Biochemist: The target is an Actinoplanes protein of the polyketide cyclase / dehydrase and lipid transport family, or possibly one domain of it: MIEIARVSAESHIAPPYFHERWCDLATHQEWSASMEYLRLEEPLAVGARGVSKPNDGSPAPFMVTALEPGAVYADTTFLRGARLTVHHEVRPAGEGSRLVVHAYLQGRRARVWARRMGNDVQEALRIDLERLVALAESHDRAERM

The starting design is an 83-residue minibinder: MSKEEFIKEYLLDNLDELEEEYKKGKIKLKEASEDLGEILSFFLENAYGEEKDEAQEAKRKAAKVQSEEEFEEVVKEMRKMLQ

Predicted complex (target, then binder):
């Protein structure tokens, strides 16, 4: 197992917002700058399958591999000879949240994929997490008005 | 297609690529045997009952492979499980 990305953030928004946004794959593009789409072909559940399409890559099959209500969402993309898991976790931090997103590769070609994509994934997840927090906090401001 | 059928098809593709690379001399027996272990480890994350027991035994065999004949025996067992 090769970890190729780990990013974290804090927000004054409570954990359910973030978990709900991670699980709402149809609106993924509202905060992610790196993905063209994430499309489930089954209702959301562990084992549900779909197709992911990064902006500068080919579509690939993926599967939802972890769900813990209000806390965890993970999916796994099946690449040639390896699989990429992106694990999203939110925990309470005071009245708000601490967010951690990390990605890791497994399989016989994991080192090849890590060299090919590791820096790009780290940067994409960093940017995506920053955008998600900004979106959450902008929505909260709008609701308070 | 079910989750189990998808995983098995994906792993069969990985096994085919691995065996091809070994036959072409791109990887040596030790690396090829370790790669069998990786495929079996992923299958085990999704296996139950008798398939789990069979995959665990195949993984133990893969860890002890010291000849091409032993490698091919493990590959044959894995193809049977993944079909």
């Amino acid at each position: 197992m090769i970890e190729i990305a780990r990013v974290s953030a804090e927000s004054h928004i409570a954990p359910p917002y973030f978990h709900e946004r991670w699980c709402d794959l149809a609106t993924h593009q509202e905060w992610s700058a790196s993905m063209e789409y994430l499309r489930l072909e089954e209702p959301l559940a562990v084992g549900a399958r779909g197709v992911s399409k990064p902006n500068d890559g080919s579509p690939a099959p993926f599967m939802v591999t972890a769900l813990e209500p209000g806390a965890v969402y993970a999916d796994t993309t099946f690449l040639r000879g390896a699989r990429l898991t992106v694990h999203h976790e939110v925990r309470p931090a005071g009245e708000g949240s601490r967010l951690v997103v990390h990605a890791y590769l497994q399989g016989r070609r994991a080192r090849v994929w890590a060299r090919r994509m590791g820096n790009d994934v780290q940067e994409a997840l960093r940017i995506d997490l920053e955008r998600l927090v900004a979106l959450a906090e902008s929505h909260d401001r709008a609701e308070r008005m | 297609m079910s989750k189990e059928e998808f995983i098995k098809e994906y792993l069969l593709d990985n096994l085919d690529e691995l065996e091809e690379e070994y036959k072409k001399g791109k990887i040596k027996l030790k690396e090829a045997s370790e790669d069998l272990g990786e495929i079996l480890s992923f299958f085990l994350e999704n296996a139950y009952g008798e398939e789990k027991d069979e995959a665990q035994e195949a993984k133990r065999k893969a860890a002890k492979v010291q000849s091409e004949e032993e490698f091919e025996e493990v590959v044959k067992e894995m193809r049977k499980m993944l079909q």

How does it sit?

Structural biologist: All structures and binding effects here are computed predictions, not measurements. On the binder's first helix, Phe6 lies against target Arg49, Pro61 and Phe78, and Tyr10 also meets Phe78. Farther along, binder Glu17, Leu18 and Glu21 face the target's loop arginines, Arg80, Arg108 and Arg109. The second helix brings Asp35 to target Arg108, and Phe42 to target Phe78 and Arg83. This is our first working design.

Biochemist: What does Glu21Lys do in the first helix?

Structural biologist: Predicted binding is sharply reduced. Glu21 forms salt bridges with target Arg108 and Arg109, whereas the mutant has no reliable placement. Lysine probably replaces attraction with repulsion.

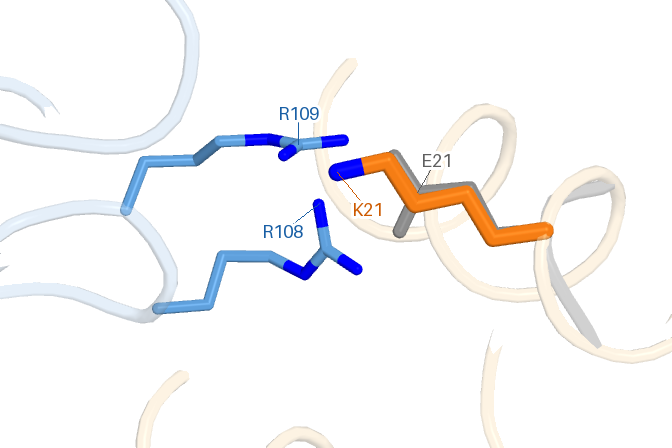
Glu21Lys overlaid on the earlier pose, with the old side chain gray, the new one orange, and target Arg108 and Arg109 blue. Each close-up shows one of several predicted models, with close polar atoms joined by dashes; the discussion ignores those that don't recur across predictions.

Biochemist: And Tyr10Glu, on the same helix?

Structural biologist: It ranks far worse. Tyrosine rests on target Phe78 and hydrogen-bonds to the backbone of Leu79 and Ala82. With glutamate, the model cannot settle on a pose, plausibly because a shorter, charged side chain cannot stand in for a ring tipped with a hydroxyl.

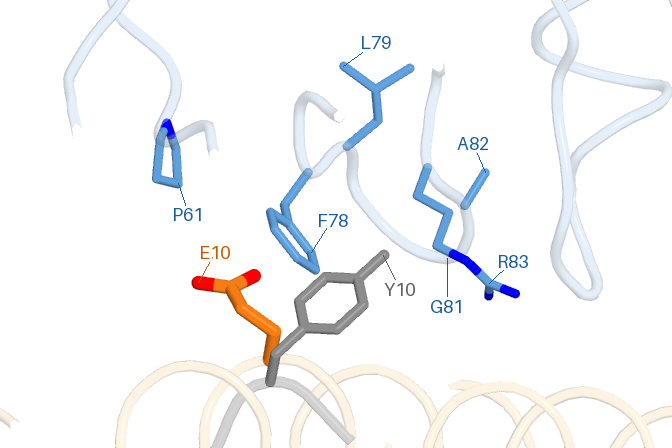
Tyr10Glu among target residues including Phe78, Leu79 and Ala82.

Biochemist: What about Asn14Gln with Glu21Trp?

Structural biologist: That mutant is much less likely to bind, by the model, and its position is uncertain. Asn14, in the first helix, only grazes target Gly81, Ala82 and Arg108. Tryptophan cannot keep Glu21's salt bridges, a likely cost, though the mutations aren't separated.

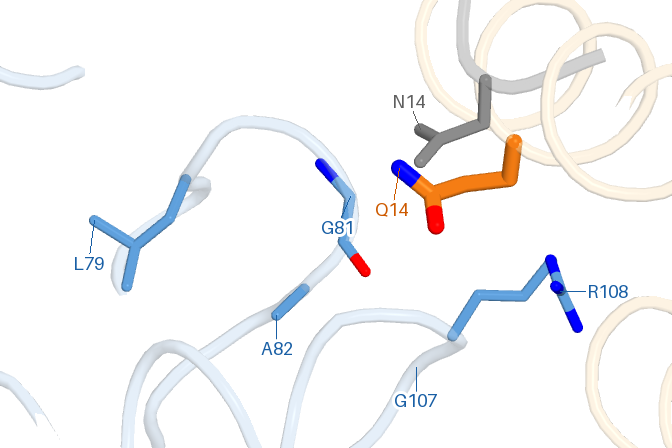
Asn14Gln near target Gly81, Ala82 and Arg108.

Biochemist: How does Phe42Trp fare in the second helix?

Structural biologist: The predicted effect is strongly negative. Phenylalanine fits against target Phe78 and Arg83, but tryptophan yields no dependable complex. Its fused rings may be too bulky for that spot.

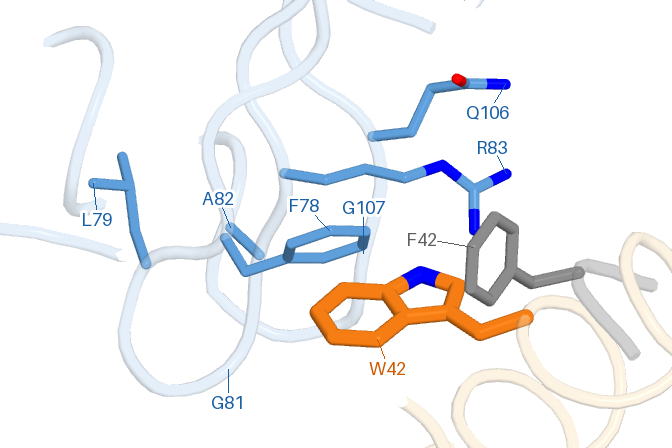
Phe42Trp with target residues including Phe78, Arg83 and Gln106.

Biochemist: Suppose Leu18Phe and Glu38Pro come together.

Structural biologist: They rank far worse, with no trustworthy pose. Leu18 leans on target Arg108, while binder Glu38 just brushes target Gly107. Phenylalanine could crowd the arginine, and proline, lacking a backbone hydrogen-bond donor, could distort the second helix. Either might be responsible.

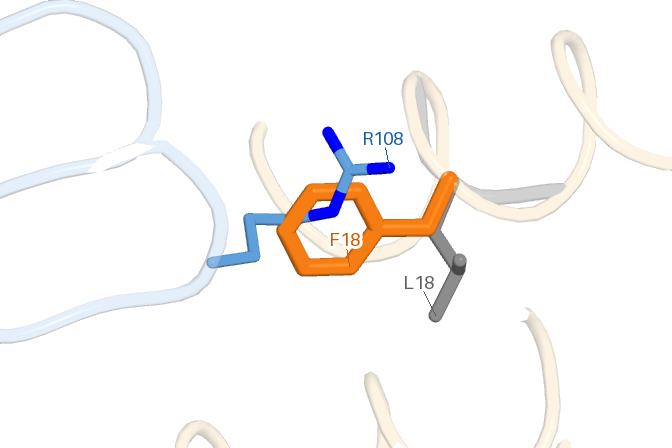
Leu18Phe superposed on the earlier pose beside target Arg108.

Biochemist: And Leu18Val with Glu21Val?

Structural biologist: The pair is expected to reduce affinity. Val18 hardly reaches target Arg108, where leucine made steady contact. Val21 touches that arginine, but the salt bridges to it and Arg109 are gone. Binder Glu17 gains contact with target Arg109, apparently too little to offset the lost reach and charge.

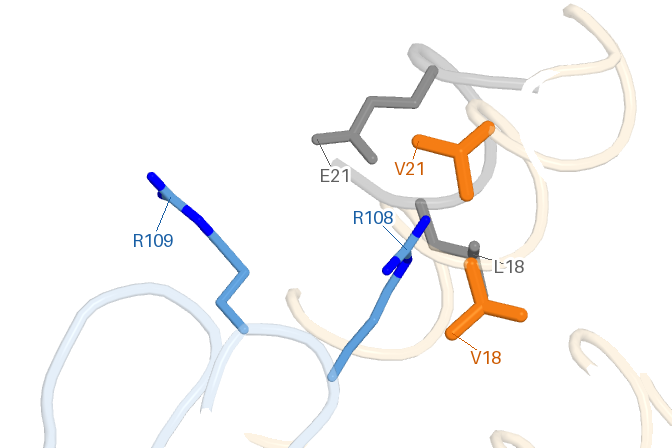
Leu18Val and Glu21Val opposite target Arg108 and Arg109.

Biochemist: What happens with Phe42Tyr?

Structural biologist: Predicted binding is improved, and this becomes the working design. The ring still lies against target Phe78 and Arg83, and binder Tyr10 now meets Arg83 too. No hydrogen bond to the target appears for the added hydroxyl, so the benefit may come from a snugger arrangement of the rings.

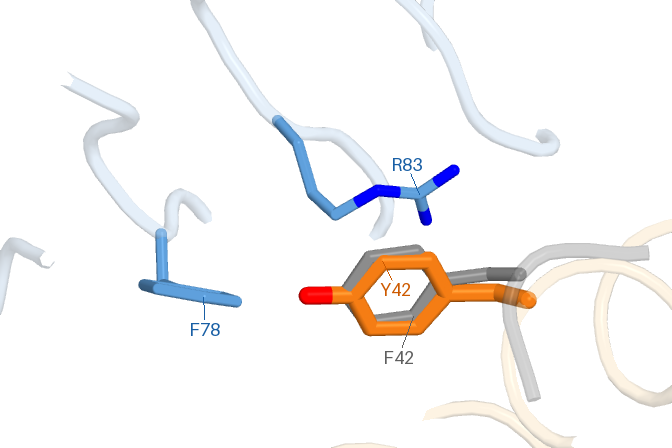
Phe42Tyr beside target Phe78 and Arg83.

Biochemist: From there, what about Ser2Thr with Tyr42Trp?

Structural biologist: It ranks far worse and cannot be placed with confidence. Ser2, in the binder's opening loop, only skims target Arg49, while Tyr42 sits on target Phe78 and Arg83. I suspect the tryptophan, given its earlier effect alone, but threonine isn't cleared.

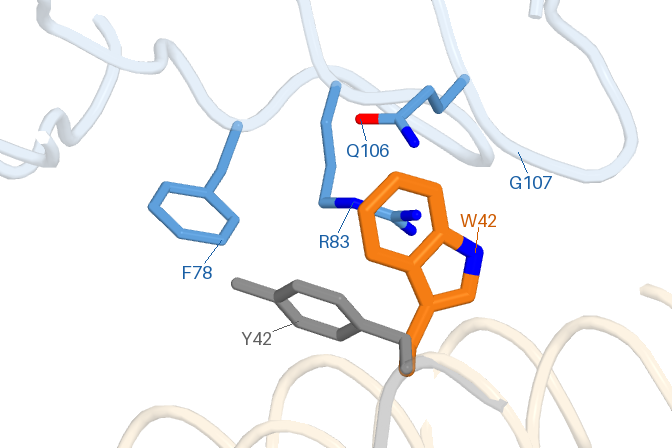
Tyr42Trp overlaid on the earlier pose, with target Phe78, Arg83, Gln106 and Gly107.

Biochemist: How do Asp35Asn and Ile39Leu do, both in the second helix?

Structural biologist: The predicted effect is negative. Asn35 stays against target Arg108 but loses aspartate's salt bridge. Ile39 has no consistent target contact, whereas Leu39 grazes Arg108, and binder Leu18 loses its packing there. Lost charge or disturbed packing could each account for it.

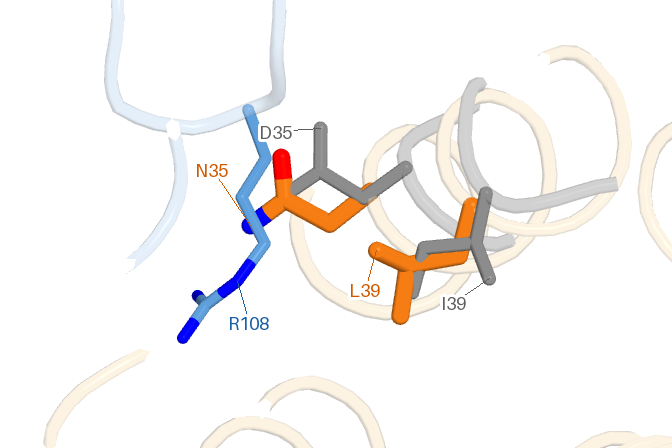
Asp35Asn and Ile39Leu around target Arg108.

Biochemist: And Met1Leu with Tyr42Phe?

Structural biologist: This mutant is less likely to bind, by the model. Binder residue 1 keeps its backbone hydrogen bond to target Arg49, and Phe42 still meets target Phe78 and Arg83. However, binder Tyr10 loses Arg83. That mirrors the gain from Phe42Tyr and suggests the reversal is the cause.

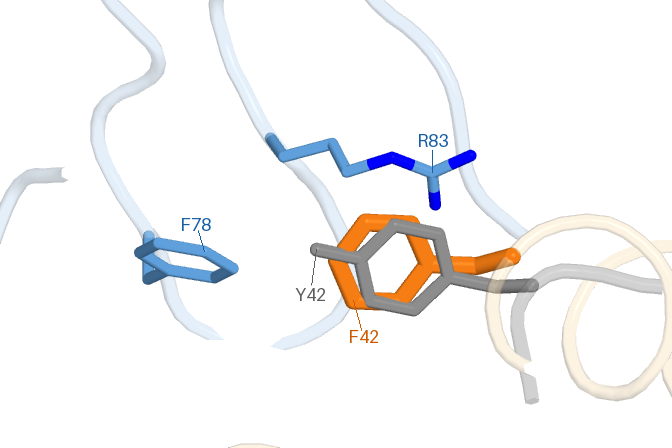
Tyr42Phe next to target Phe78 and Arg83.

Biochemist: What does Glu9Lys do?

Structural biologist: Predicted binding is essentially unchanged, so the working design keeps Glu9. Neither side chain at this first-helix position holds a steady contact with the target, which may explain the tolerance. The modelled pose does change, for reasons the contacts don't reveal.

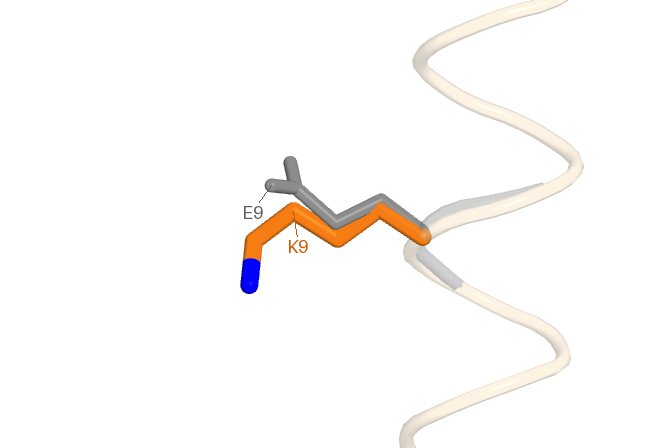
Glu9Lys with the old binder laid onto the new pose, and no target residue near enough to draw.

Biochemist: And Glu21Arg?

Structural biologist: It is expected to reduce affinity greatly, and no convincing pose remains. Like lysine, arginine puts positive charge where glutamate pairs with target Arg108 and Arg109. Together with the neutral replacements, this suggests the position needs an acid.

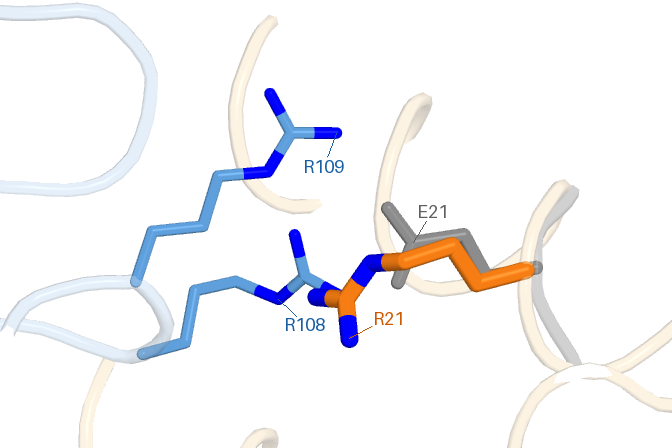
Glu21Arg superposed on the earlier pose, facing target Arg108 and Arg109.

Biochemist: How about Phe6Tyr, early in the first helix?

Structural biologist: It ranks far worse. Phe6 nestles among Arg49, Pro61 and Phe78 on the target's strands, and the tyrosine mutant has no reliable placement. The hydroxyl that helps at binder position 42 may lack room or a polar partner here.

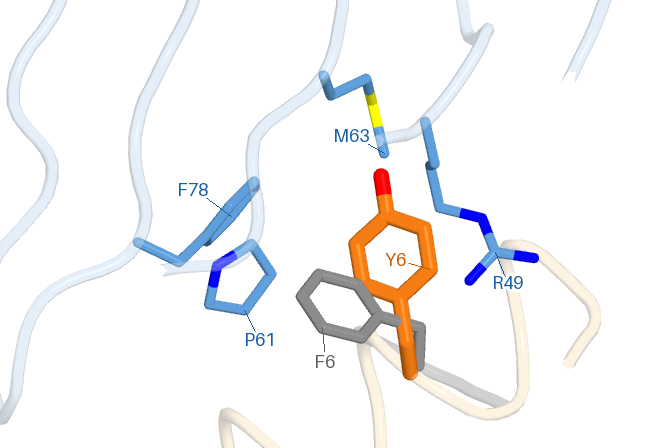
Phe6Tyr overlaid on the earlier pose among target Arg49, Pro61, Met63 and Phe78.

Biochemist: What comes of Asn14Leu?

Structural biologist: Predicted binding is greatly reduced. In the working design, Asn14 hydrogen-bonds to the backbone of target Gly81. Leucine cannot do that, and instead touches target Arg80 in a different pose. A polar side chain seems better suited to this loop.

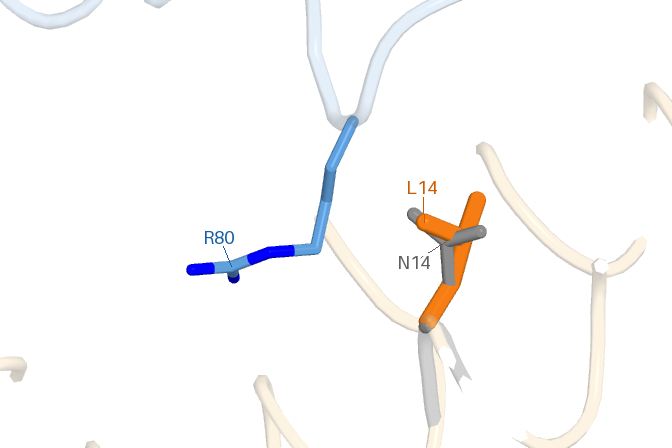
Asn14Leu near target Arg80, with the old binder laid onto the new pose.

Biochemist: And Asn14Asp with Asp35Asn?

Structural biologist: That mutant ranks far better and becomes the working design, retaining Tyr42. Asp14 trades the hydrogen bond to target Gly81 for packing and a salt bridge with Arg108. Asn35 gives up its bridge to that arginine but stays in contact, and binder Glu38 loses its packing against target Gly107.

In effect, a negative charge moves from the second helix to the first, where it may engage the arginine more favorably. Neither mutation appears alone, so the credit belongs to the pair.

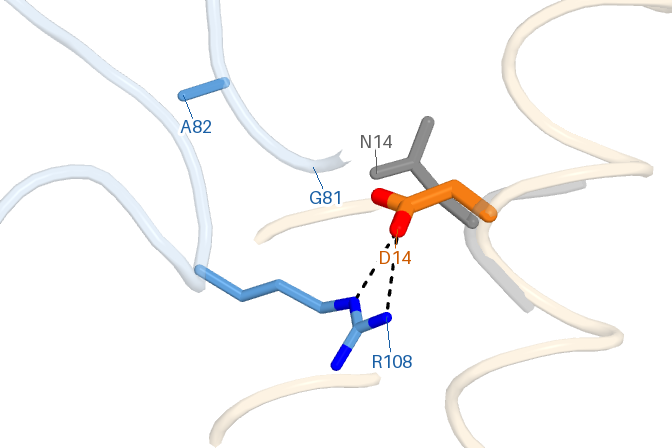
Asn14Asp with target Gly81, Ala82 and Arg108.

Biochemist: What does Leu18Gln do on that background?

Structural biologist: The predicted effect is strongly negative. Glutamine still lies against target Arg108, and binder Glu38 even gains a salt bridge to target Arg83, plus packing and a hydrogen bond with the backbone of Gly107. These contacts don't explain the drop. Perhaps leucine's nonpolar surface better supports the arginine's hydrocarbon stem.

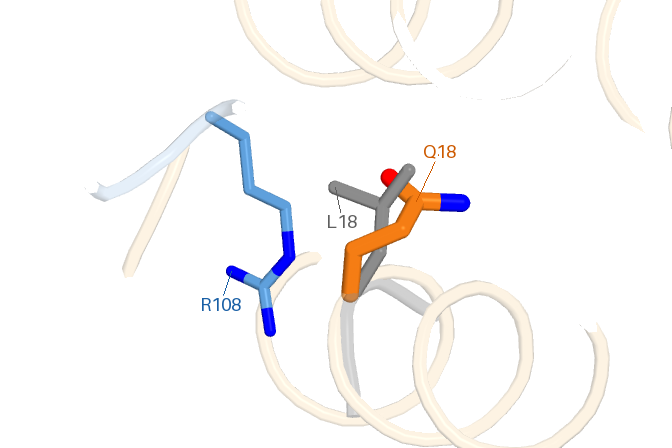
Leu18Gln beside target Arg108.

Biochemist: How about Lys3Leu with Glu17Trp, both in the first helix?

Structural biologist: They are expected to reduce affinity. Leu3 keeps lysine's contact with target Met63 and adds Arg49. Glu17 by now forms salt bridges with target Arg80, Arg108 and Arg109, whereas tryptophan merely rests on Arg80 and Arg109. Binder Asp13 picks up a bridge to target Arg80. Losing Glu17's charge is the likelier cost, though it isn't isolated.

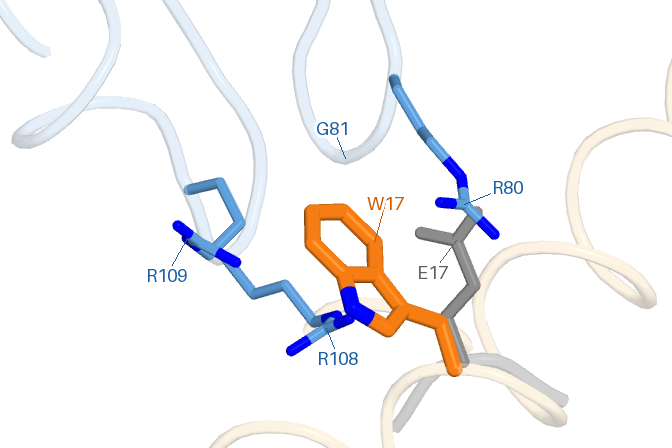
Glu17Trp with target Arg80, Gly81, Arg108 and Arg109.

Biochemist: And Leu18Tyr?

Structural biologist: By the model, it is much less likely to bind. Leucine's contact with target Arg108 gives way to an uncertain pose. The ring may be too large, which would also fit the mutant containing Leu18Phe.

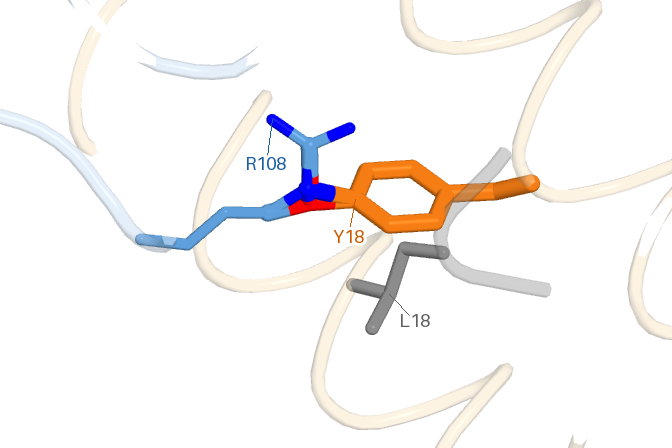
Leu18Tyr next to target Arg108.

Biochemist: What about Phe6Tyr with Asp14Asn?

Structural biologist: Predicted binding is sharply reduced, with no dependable placement. Phe6 here contacts target Arg49, Pro61, Met63 and Phe78, while Asp14 pairs with target Arg108. Phe6Tyr alone is already damaging in the earlier design, so the cost of neutralizing Asp14 can't be read from this mutant.

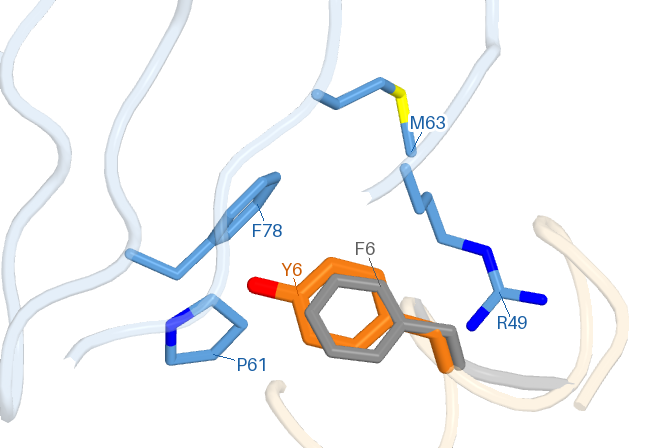
Phe6Tyr superposed on the earlier pose, with target Arg49, Pro61, Met63 and Phe78.

Biochemist: Which design is best overall?

Structural biologist: The one carrying Asn14Asp, Asp35Asn and Phe42Tyr. It ranks far better than the start, and its interface is confidently predicted. Its sequence is: MSKEEFIKEYLLDDLDELEEEYKKGKIKLKEASENLGEILSYFLENAYGEEKDEAQEAKRKAAKVQSEEEFEEVVKEMRKMLQ

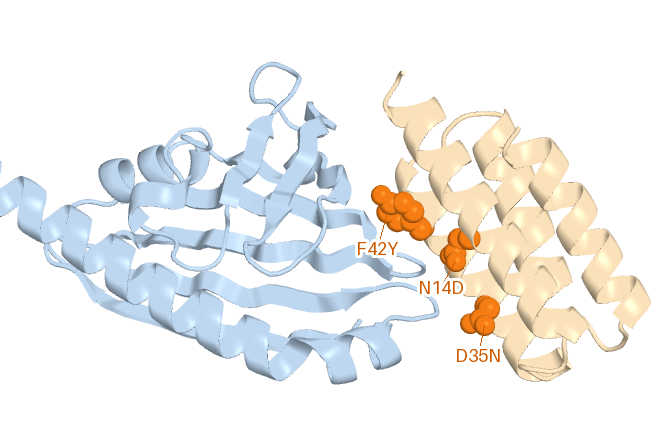
The final complex, with the target pale blue, the binder pale orange, and the side chains from Asn14Asp, Asp35Asn and Phe42Tyr as orange spheres.

Biochemist: So what does this target want from a binder?

Structural biologist: The predictions favor closely fitted rings around target Phe78: phenylalanine at binder position 6, tyrosine at 10 to reach the target's backbone, and tyrosine at 42. Opposite the target's loop arginines, especially Arg108, they favor acids on the binder's first helix, namely Glu17, Glu21 and Asp14, the last in combination with a neutral Asn35 on the second. Among those acids, binder position 18 does best with a medium-sized nonpolar leucine.

They argue against positive or neutral replacements at 21, tyrosine at 6, glutamate at 10, leucine at 14, tryptophan at 42, and polar or aromatic side chains at 18. Even one added hydroxyl can help at one position and hurt at another, so each side chain should be matched to its own patch of the target.